# A nanobody against a bacterial ArsR family regulator

The target was a bacterial ArsR family transcriptional regulator.

Target sequence: MAKTKISKLAKALADETRCKIFELIAKSKEISCKEITERIGLRQPTISHHLKILTESGLVNVRREGQFHYFSINKKTLAEFSNYLAQFQKAI

Starting nanobody, numbered sequentially rather than by an antibody scheme: QLQLVESGGGLVQAGGSMRLSCAASRNIAEFMMGWHRQAPGKQRELVAKILVQFPNYADSVKGRFTISRDNTKNTVYLQMNSLKVEDTAVYYCAAFNIVTPTVYWGQGTQVTVSS

The two are predicted to dock like this:
């Protein structure tokens, strides 16, 4: 995994609110922006901003169905990032 | 390339609470952050660490200590509750860069718990 991809993934999960959104998506097979907004309780533009960062990092996939956007975990990217981090479990 | 400065230590009575801070000289988003401690005559031991937003604790502090990070302030915290005399130690902030593997240490802050 390239250093620039690792850095982007780490930064994508560096925000506490964005990490809560990520965890909600991870617990769902697939979830809409509306449902995320309702569950997190922030304004939709704030949620959309965080979702853009998560999708651009590659951690989250988006599927369009008409005007609706549905979000799910990118299992391949998450597995690669998790495997990379596992080697440092005892570093400190 | 990374400097860590601990603060918040001092004297506290058993059963009390204390919050340690670790200020980093630059952004810490790509670092695993941690707190270690060294009591007199003992080896340095891990207290808590946080990888991304996921904390991990030594068994001796679970339920009493909470590690957290504020990446917008480049700061890591250790909230210590229900302090015991055996928590007396020098507490060190540590950082591990997950992109370019390197470990950094602070100079430590003394925590003394009196009975």
């Amino acid at each position: 995994m390239a250093k620039t991809k690792i850095s982007k993934l780490a930064k994508a999960l560096a925000d506490e609110t964005r990490c809560k959104i990520f965890e909600l998506i991870a617990k769902s097979k697939e979830i809409s922006c509306k449902e995320i907004t309702e569950r997190i309780g922030l304004r939709q533009p704030t949620i959309s901003h965080h979702l853009k960062i998560l999708t651009e990092s590659g951690l989250v996939n988006v599927r369009r169905e008409g005007q609706f956007h549905y979000f799910s975990i990118n299992k391949k990217t998450l597995a690669e990032f998790s495997n990379y981090l596992a080697q440092f479990q005892k570093a400190i | 390339q990374l400097q860590l400065v601990e603060s918040g230590g001092g004297l506290v009575q058993a059963g009390g609470s204390m919050r340690l801070s670790c200020a980093a000289s630059r952004n810490i988003a790509e670092f695993m952050m941690g707190w270690h401690r060294q009591a007199p005559g003992k080896q340095r031991e891990l207290v808590a660490k946080i990888l991304v937003q996921f904390p991990n604790y030594a068994d001796s502090v679970k339920g009493r200590f909470t590690i957290s990070r504020d990446n917008t302030k480049n700061t890591v915290y250790l909230q210590m509750n229900s302090l015991k005399v055996e928590d007396t130690a020098v507490y060190y902030c540590a950082a591990f860069n997950i992109v370019t593997p390197t470990v950094y240490w602070g100079q430590g802050t003394q925590v003394t718990v009196s009975s």

All structures and binding outcomes here were estimated computationally, and none was measured.

## CDR2 and the target helices

For the leucine 51 to threonine variant, predicted affinity declined sharply. In CDR2, Leu51 had rested against target Leu85, whereas the variant could not be placed reliably. A smaller, more polar side chain probably covered that leucine poorly. The starting design remained the template.

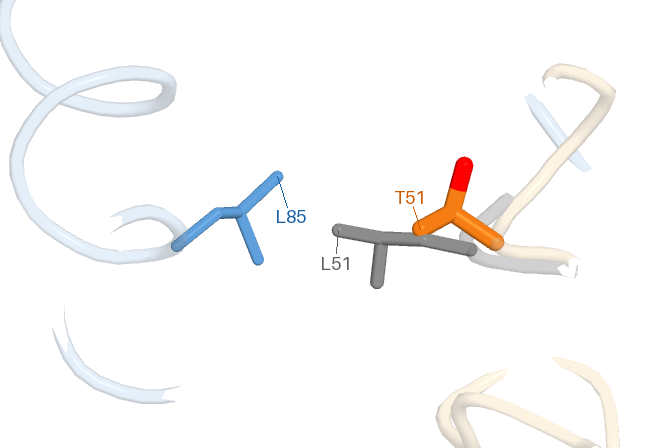
Leucine 51 (gray) to threonine (orange), overlaid on the template's pose, with target Leu85 (blue). These views use one predicted model apiece and draw its polar contacts as dashes; a bond that most other predictions lack is treated as absent in the text.

With valine 52 changed to phenylalanine, the binder was predicted to bind far better. Val52 had touched only target Leu13, but the ring also reached Ala10 and Phe81, apparently filling a hydrophobic space between helices. Binder Gln53 and Phe54 gained contacts with target Glu16 and Glu23, respectively, although hydrogen bonds to target Ser7 and the Ala14 backbone disappeared. This variant became the template.

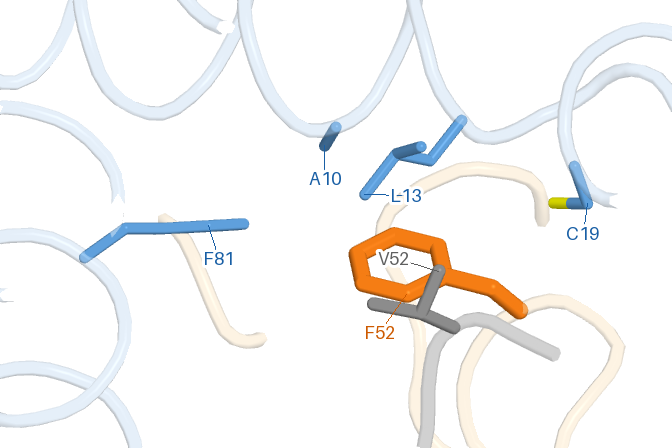
Valine 52 to phenylalanine, with target Ala10, Leu13, Cys19 and Phe81.

## CDR3 and the target's two ends

Isoleucine 98 to serine presumably made the binder far inferior to the template. Ile98 had contacted target Leu85 while its backbone hydrogen-bonded to Tyr84. No dependable complex emerged with serine, suggesting that the nonpolar side chain helped seat CDR3.

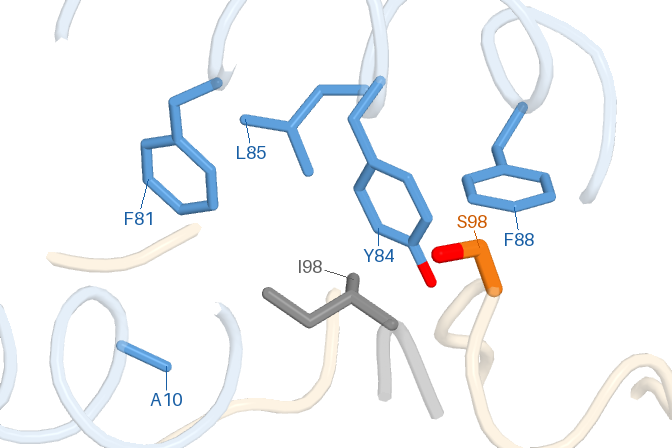
Isoleucine 98 to serine, overlaid near target Ala10, Phe81, Tyr84, Leu85 and Phe88.

Introducing phenylalanine 96 to leucine had essentially no effect on predicted binding. Leucine kept the contacts with target Phe88 and Ile92 and gave up Ala91, so an aromatic ring seemed dispensable here. The template retained Phe96.

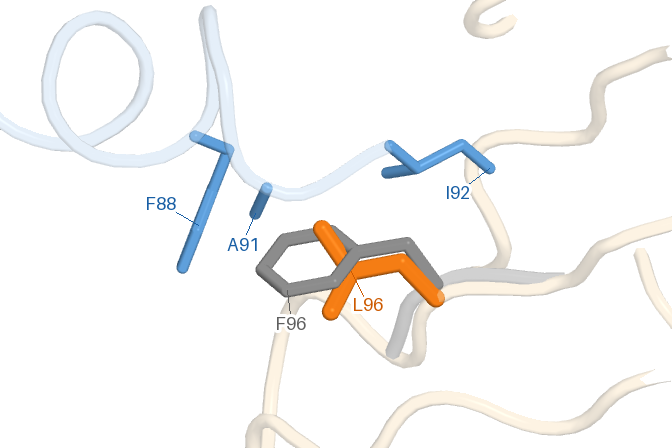
Phenylalanine 96 to leucine, with target Phe88, Ala91 and Ile92.

Once phenylalanine 54 to tyrosine, phenylalanine 96 to tyrosine and valine 103 to alanine were combined, the modelled binder bound more loosely. Tyr54 added a hydrogen bond to target Glu23, and Tyr96 kept the old ring's partners. However, binder positions 103 and 94 both lost target Ile92, which may have outweighed the gain.

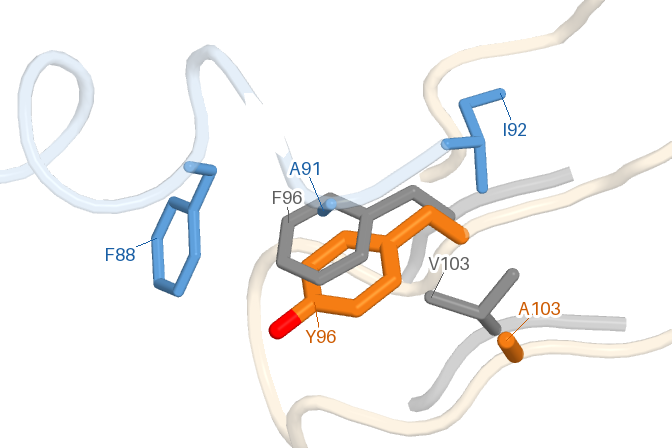
Phenylalanine 96 to tyrosine and valine 103 to alanine, with target Phe88, Ala91 and Ile92.

For the threonine 100 to glutamate variant, computed affinity held steady. Threonine had only grazed target Lys3, whereas glutamate formed a salt bridge with it. The cost of desolvating both charges may have cancelled the attraction. The mutation was not kept.

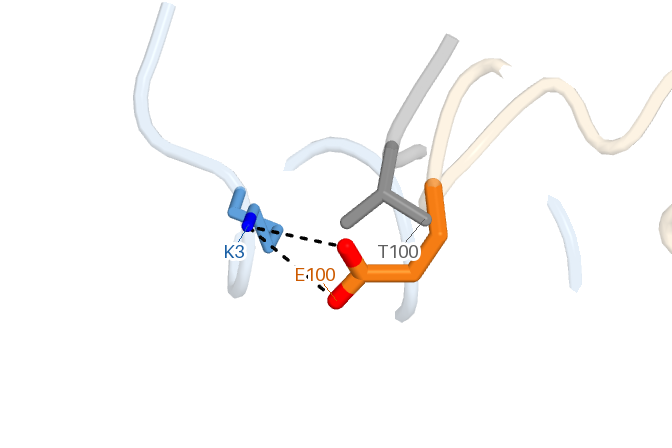
Threonine 100 to glutamate, with target Lys3.

## CDR2 and CDR3 together

With phenylalanine 52 to leucine, phenylalanine 54 to glycine and isoleucine 98 to leucine, the binder was expected to bind far worse. Its position on the target became uncertain. The rings facing target Ala10, Leu13, Phe81 and Glu23 were gone and the side chain facing Leu85 was reshaped, but these effects could not be separated.

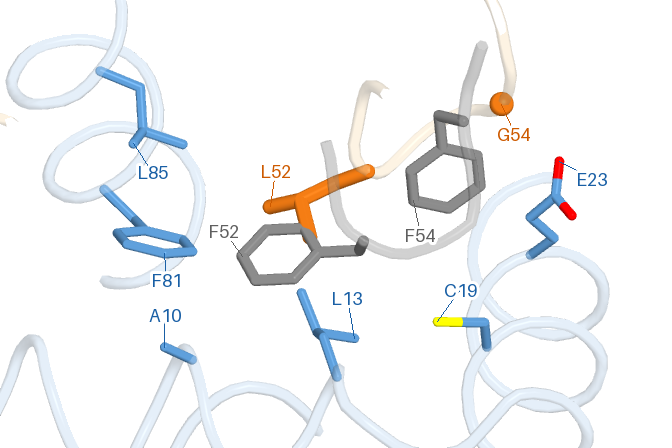
Phenylalanine 52 to leucine and phenylalanine 54 to glycine, overlaid near target Ala10, Leu13, Glu23 and Phe81.

Together, leucine 51 to phenylalanine, phenylalanine 96 to tryptophan and isoleucine 98 to aspartate presumably left the binder much inferior to the template. No trustworthy arrangement was found. A carboxylate beside target Leu85 would be costly to bury, and the larger rings may have crowded the interface.

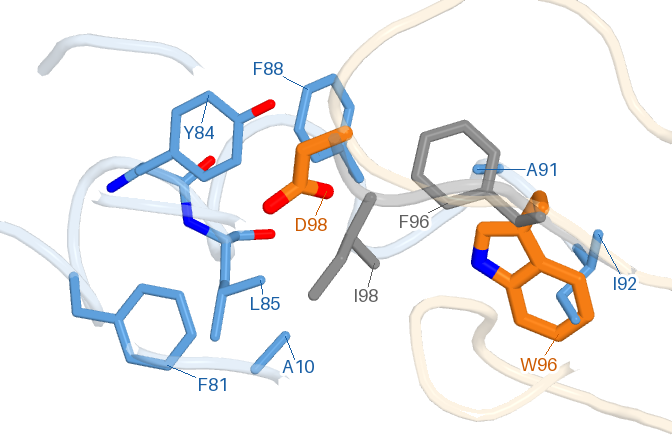
Isoleucine 98 to aspartate and phenylalanine 96 to tryptophan, overlaid near target Tyr84, Leu85, Phe88 and Ile92.

When introduced together, glutamine 53 to arginine, phenylalanine 54 to tryptophan and threonine 100 to asparagine improved predicted binding. Arg53 kept glutamine's contacts with target Glu16 and Cys19 and formed salt bridges with Glu16 and Glu23, despite the nearby positive Lys20. Trp54 hydrogen-bonded to target Glu23 and extended over Leu13, Cys19 and Phe22, while Asn100 hydrogen-bonded to target Lys3. Charge pairing and broader packing both plausibly helped, though no mutation was tested alone. This variant became the template.

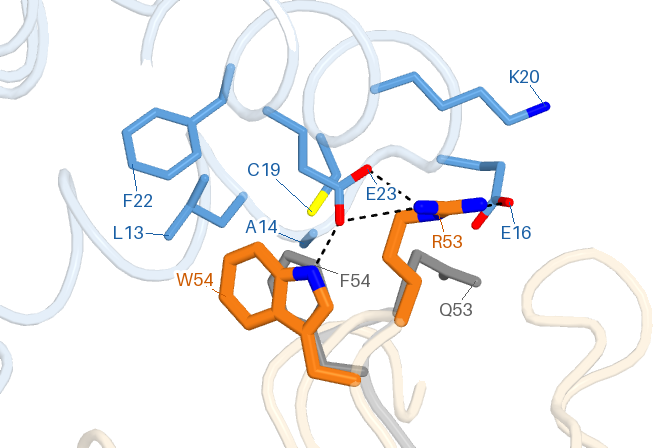
Glutamine 53 to arginine and phenylalanine 54 to tryptophan, with target Leu13, Glu16, Cys19, Phe22 and Glu23.

After tryptophan 54 to isoleucine, alanine 94 to phenylalanine and phenylalanine 96 to tyrosine, the modelled binder bound far more loosely. Its placement was unreliable. Isoleucine could not reproduce the indole's hydrogen bond to target Glu23, and Phe94 may have been too bulky where alanine had met target Ile92.

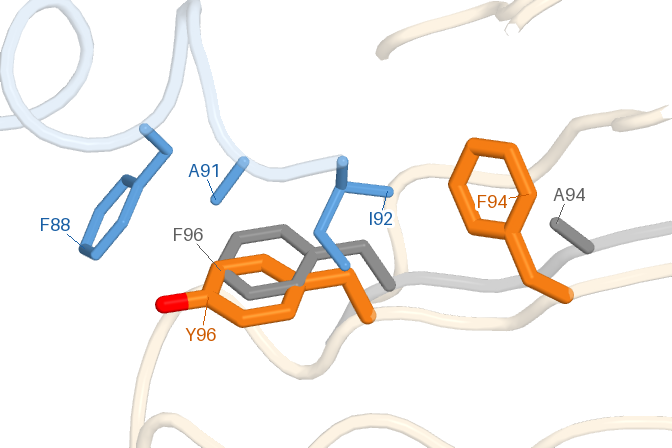
Phenylalanine 96 to tyrosine and alanine 94 to phenylalanine, with target Phe88, Ala91 and Ile92.

## The surroundings of target Ile92 and the flanking loops

For the variant combining glutamate 30 to tryptophan, lysine 49 to leucine and asparagine 100 to tyrosine, predicted affinity declined. In CDR1, Trp30 kept target Ala10 but lost Lys11. Leu49 traded a hydrogen bond to the target Gln89 backbone for contact with Ile92, which binder Ala94 and Val103 no longer reached. Tyr100 lay against target Lys3 without the former hydrogen bond. Nonpolar bulk apparently substituted poorly for these polar links.

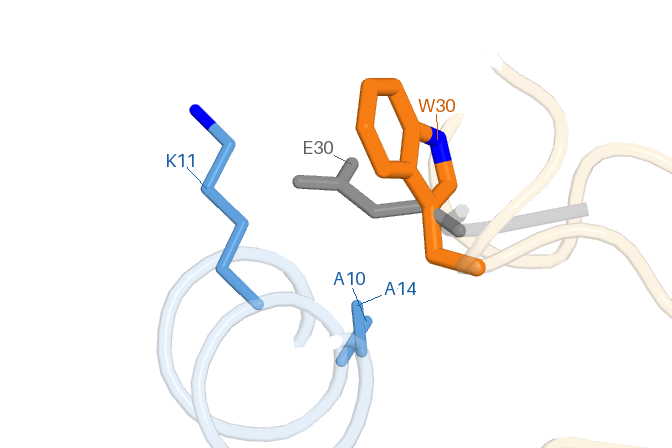
Glutamate 30 to tryptophan, with target Ala10, Lys11 and Ala14.

With arginine 53 to tyrosine, valine 99 to tryptophan and valine 103 to methionine, the binder was predicted to bind far worse. Tyr53 touched target Asp15, Glu16 and Cys19 but could form no salt bridges. Trp99 added target Ile6, while Met103 left target Ile92 and merely brushed Ala91. Binder Lys49 also lost its hydrogen bond, and His36 and Leu51 their packing, so several losses probably contributed.

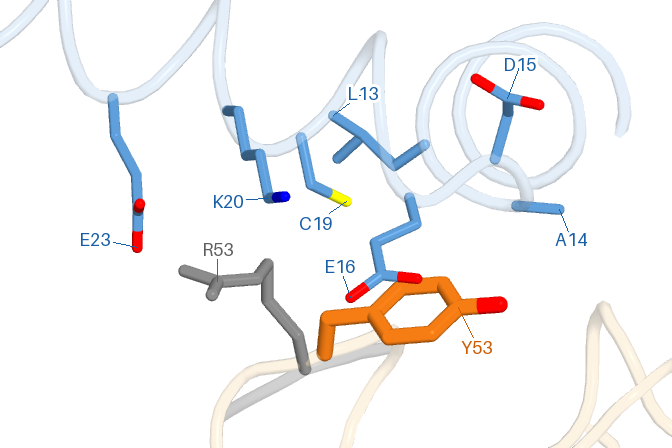
Arginine 53 to tyrosine, with target Asp15, Glu16, Cys19 and Glu23.

Methionine 32 to phenylalanine presumably made the binder inferior to the template. This CDR1 position still touched target Ile92, but binder His36 and Val103 no longer did, and Glu30 lost target Lys11. The rigid ring seemed to displace neighbours that flexible methionine had accommodated.

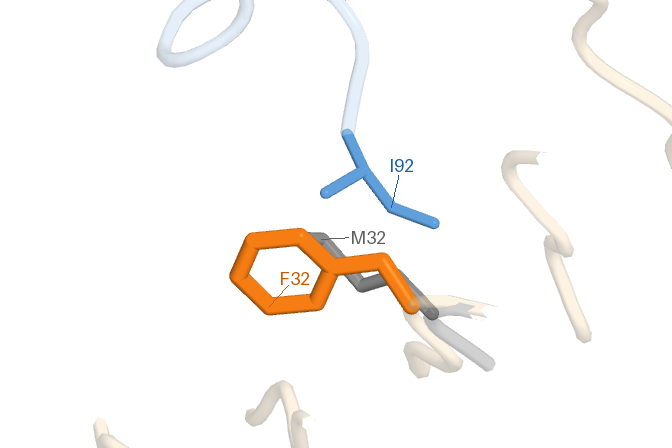
Methionine 32 to phenylalanine, with target Ile92.

Introducing alanine 95 to valine left computed binding about the same. Either residue at this CDR3 position only skimmed target Ile92, consistent with a minor role. The template kept alanine.

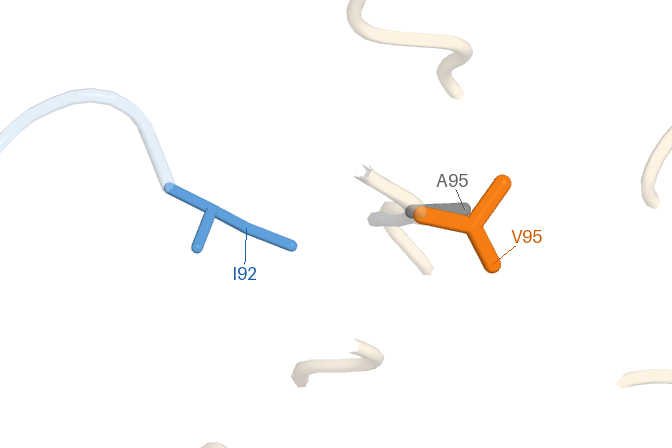
Alanine 95 to valine, with target Ile92.

## The CDR2 patch and binder position 96

Once phenylalanine 52 to glutamate, arginine 53 to proline and phenylalanine 96 to valine were made, the modelled binder bound much more loosely. No convincing complex formed. Likely causes included a charge facing target Leu13 and Phe81, loss of the arginine's salt bridges, and shorter reach toward target Phe88.

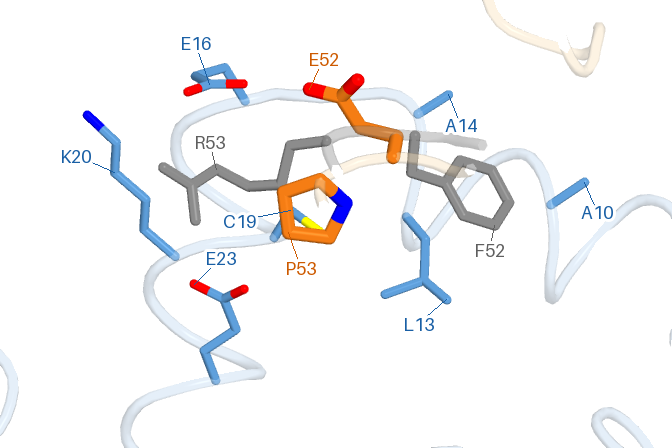
Arginine 53 to proline and phenylalanine 52 to glutamate, overlaid near target Ala10, Leu13, Glu16 and Glu23.

For the variant with methionine 33 to tyrosine, tryptophan 54 to glutamate and phenylalanine 96 to lysine, predicted affinity fell steeply. The geometry was too uncertain to assign new contacts. Glu54 may have repelled target Glu23, and Lys96 would have brought charge to target Phe88 and Ile92. Met33 had made little contact, leaving its role unclear.

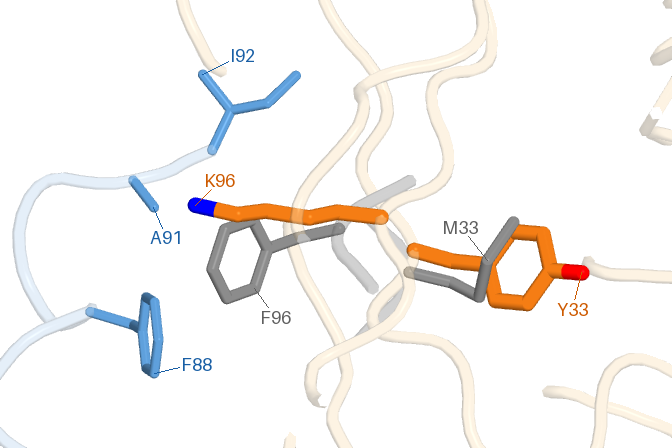
Phenylalanine 96 to lysine and methionine 33 to tyrosine, with target Phe88, Ala91 and Ile92.

With phenylalanine 52 to tryptophan, arginine 53 to aspartate and phenylalanine 96 to isoleucine, the binder was expected to bind far worse. Trp52 kept the earlier contacts, adding target Leu85 and a hydrogen bond to the Ala10 backbone, while Ile96 retained target Phe88 and Ile92. Asp53 hydrogen-bonded to the target Glu16 backbone, but the salt bridges vanished. Charge reversal beside an acidic patch was a plausible cause, though it was not isolated.

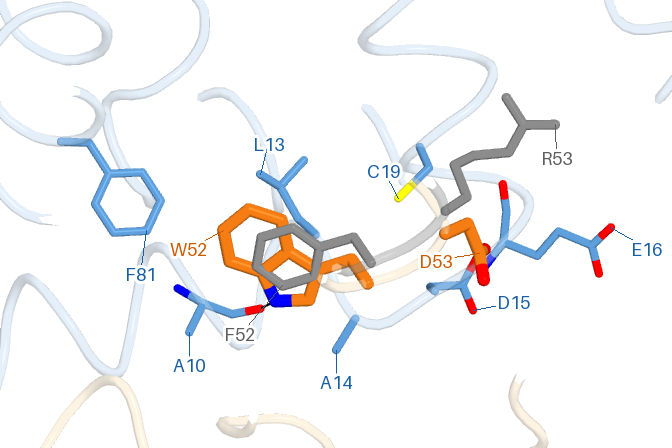
Phenylalanine 52 to tryptophan and arginine 53 to aspartate, with target Ala10, Leu13, Glu16 and Phe81.

Leucine 51 to aspartate presumably left the binder inferior to the template. Asp51 lost target Leu85 and found no stable partner, and binder Lys49, Phe52 and Ile98 also shed contacts. As with threonine, losing nonpolar packing seemed costly, although the contacts did not explain why aspartate fared less badly.

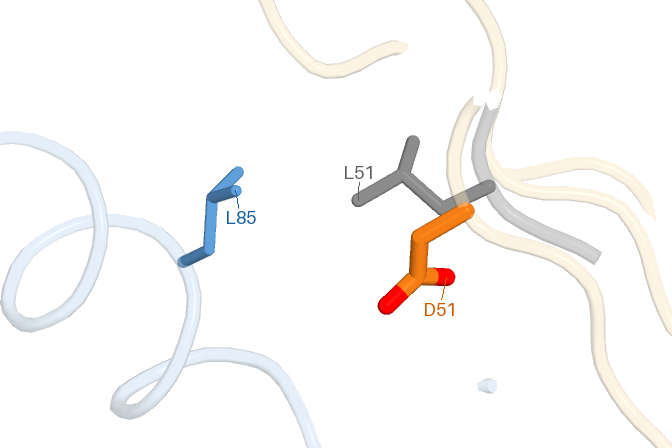
Leucine 51 to aspartate, with target Leu85.

## The whole interface

The best design carried valine 52 to phenylalanine, glutamine 53 to arginine, phenylalanine 54 to tryptophan and threonine 100 to asparagine. It was predicted to bind far better than the starting nanobody, with a confidently modelled interface.

Final sequence: QLQLVESGGGLVQAGGSMRLSCAASRNIAEFMMGWHRQAPGKQRELVAKILFRWPNYADSVKGRFTISRDNTKNTVYLQMNSLKVEDTAVYYCAAFNIVNPTVYWGQGTQVTVSS

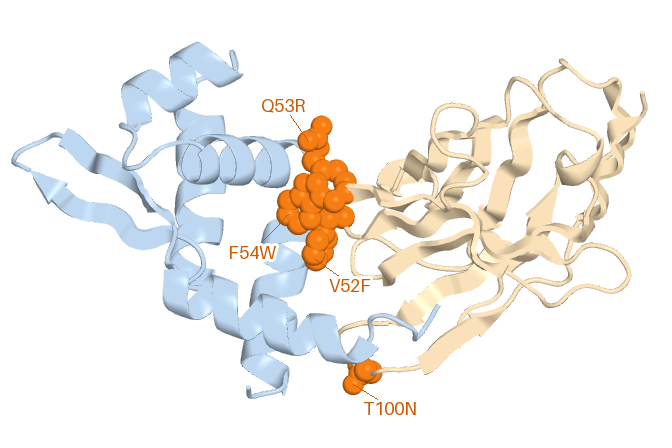
The final complex, with the target pale blue, the binder pale orange and the mutated side chains as orange spheres.

In CDR2, the predictions favored leucine at 51 against target Leu85 and phenylalanine at 52 against target Ala10, Leu13 and Phe81, each supported by single mutations. Arginine at 53 between target Glu16 and Glu23, tryptophan at 54 beside it, and asparagine at 100 near target Lys3 were favored as a group.

Along the target's C-terminal end, they favored hydrophobic binder residues: isoleucine at 98, phenylalanine or leucine at 96, and Met32, Ala94 and Val103 fitting around target Ile92. They disfavored polar replacements at 51 and 98 and a rigid ring at 32. Combined variants also argued, less directly, against acids at 52 to 54, charge at 96 and extra bulk at 94.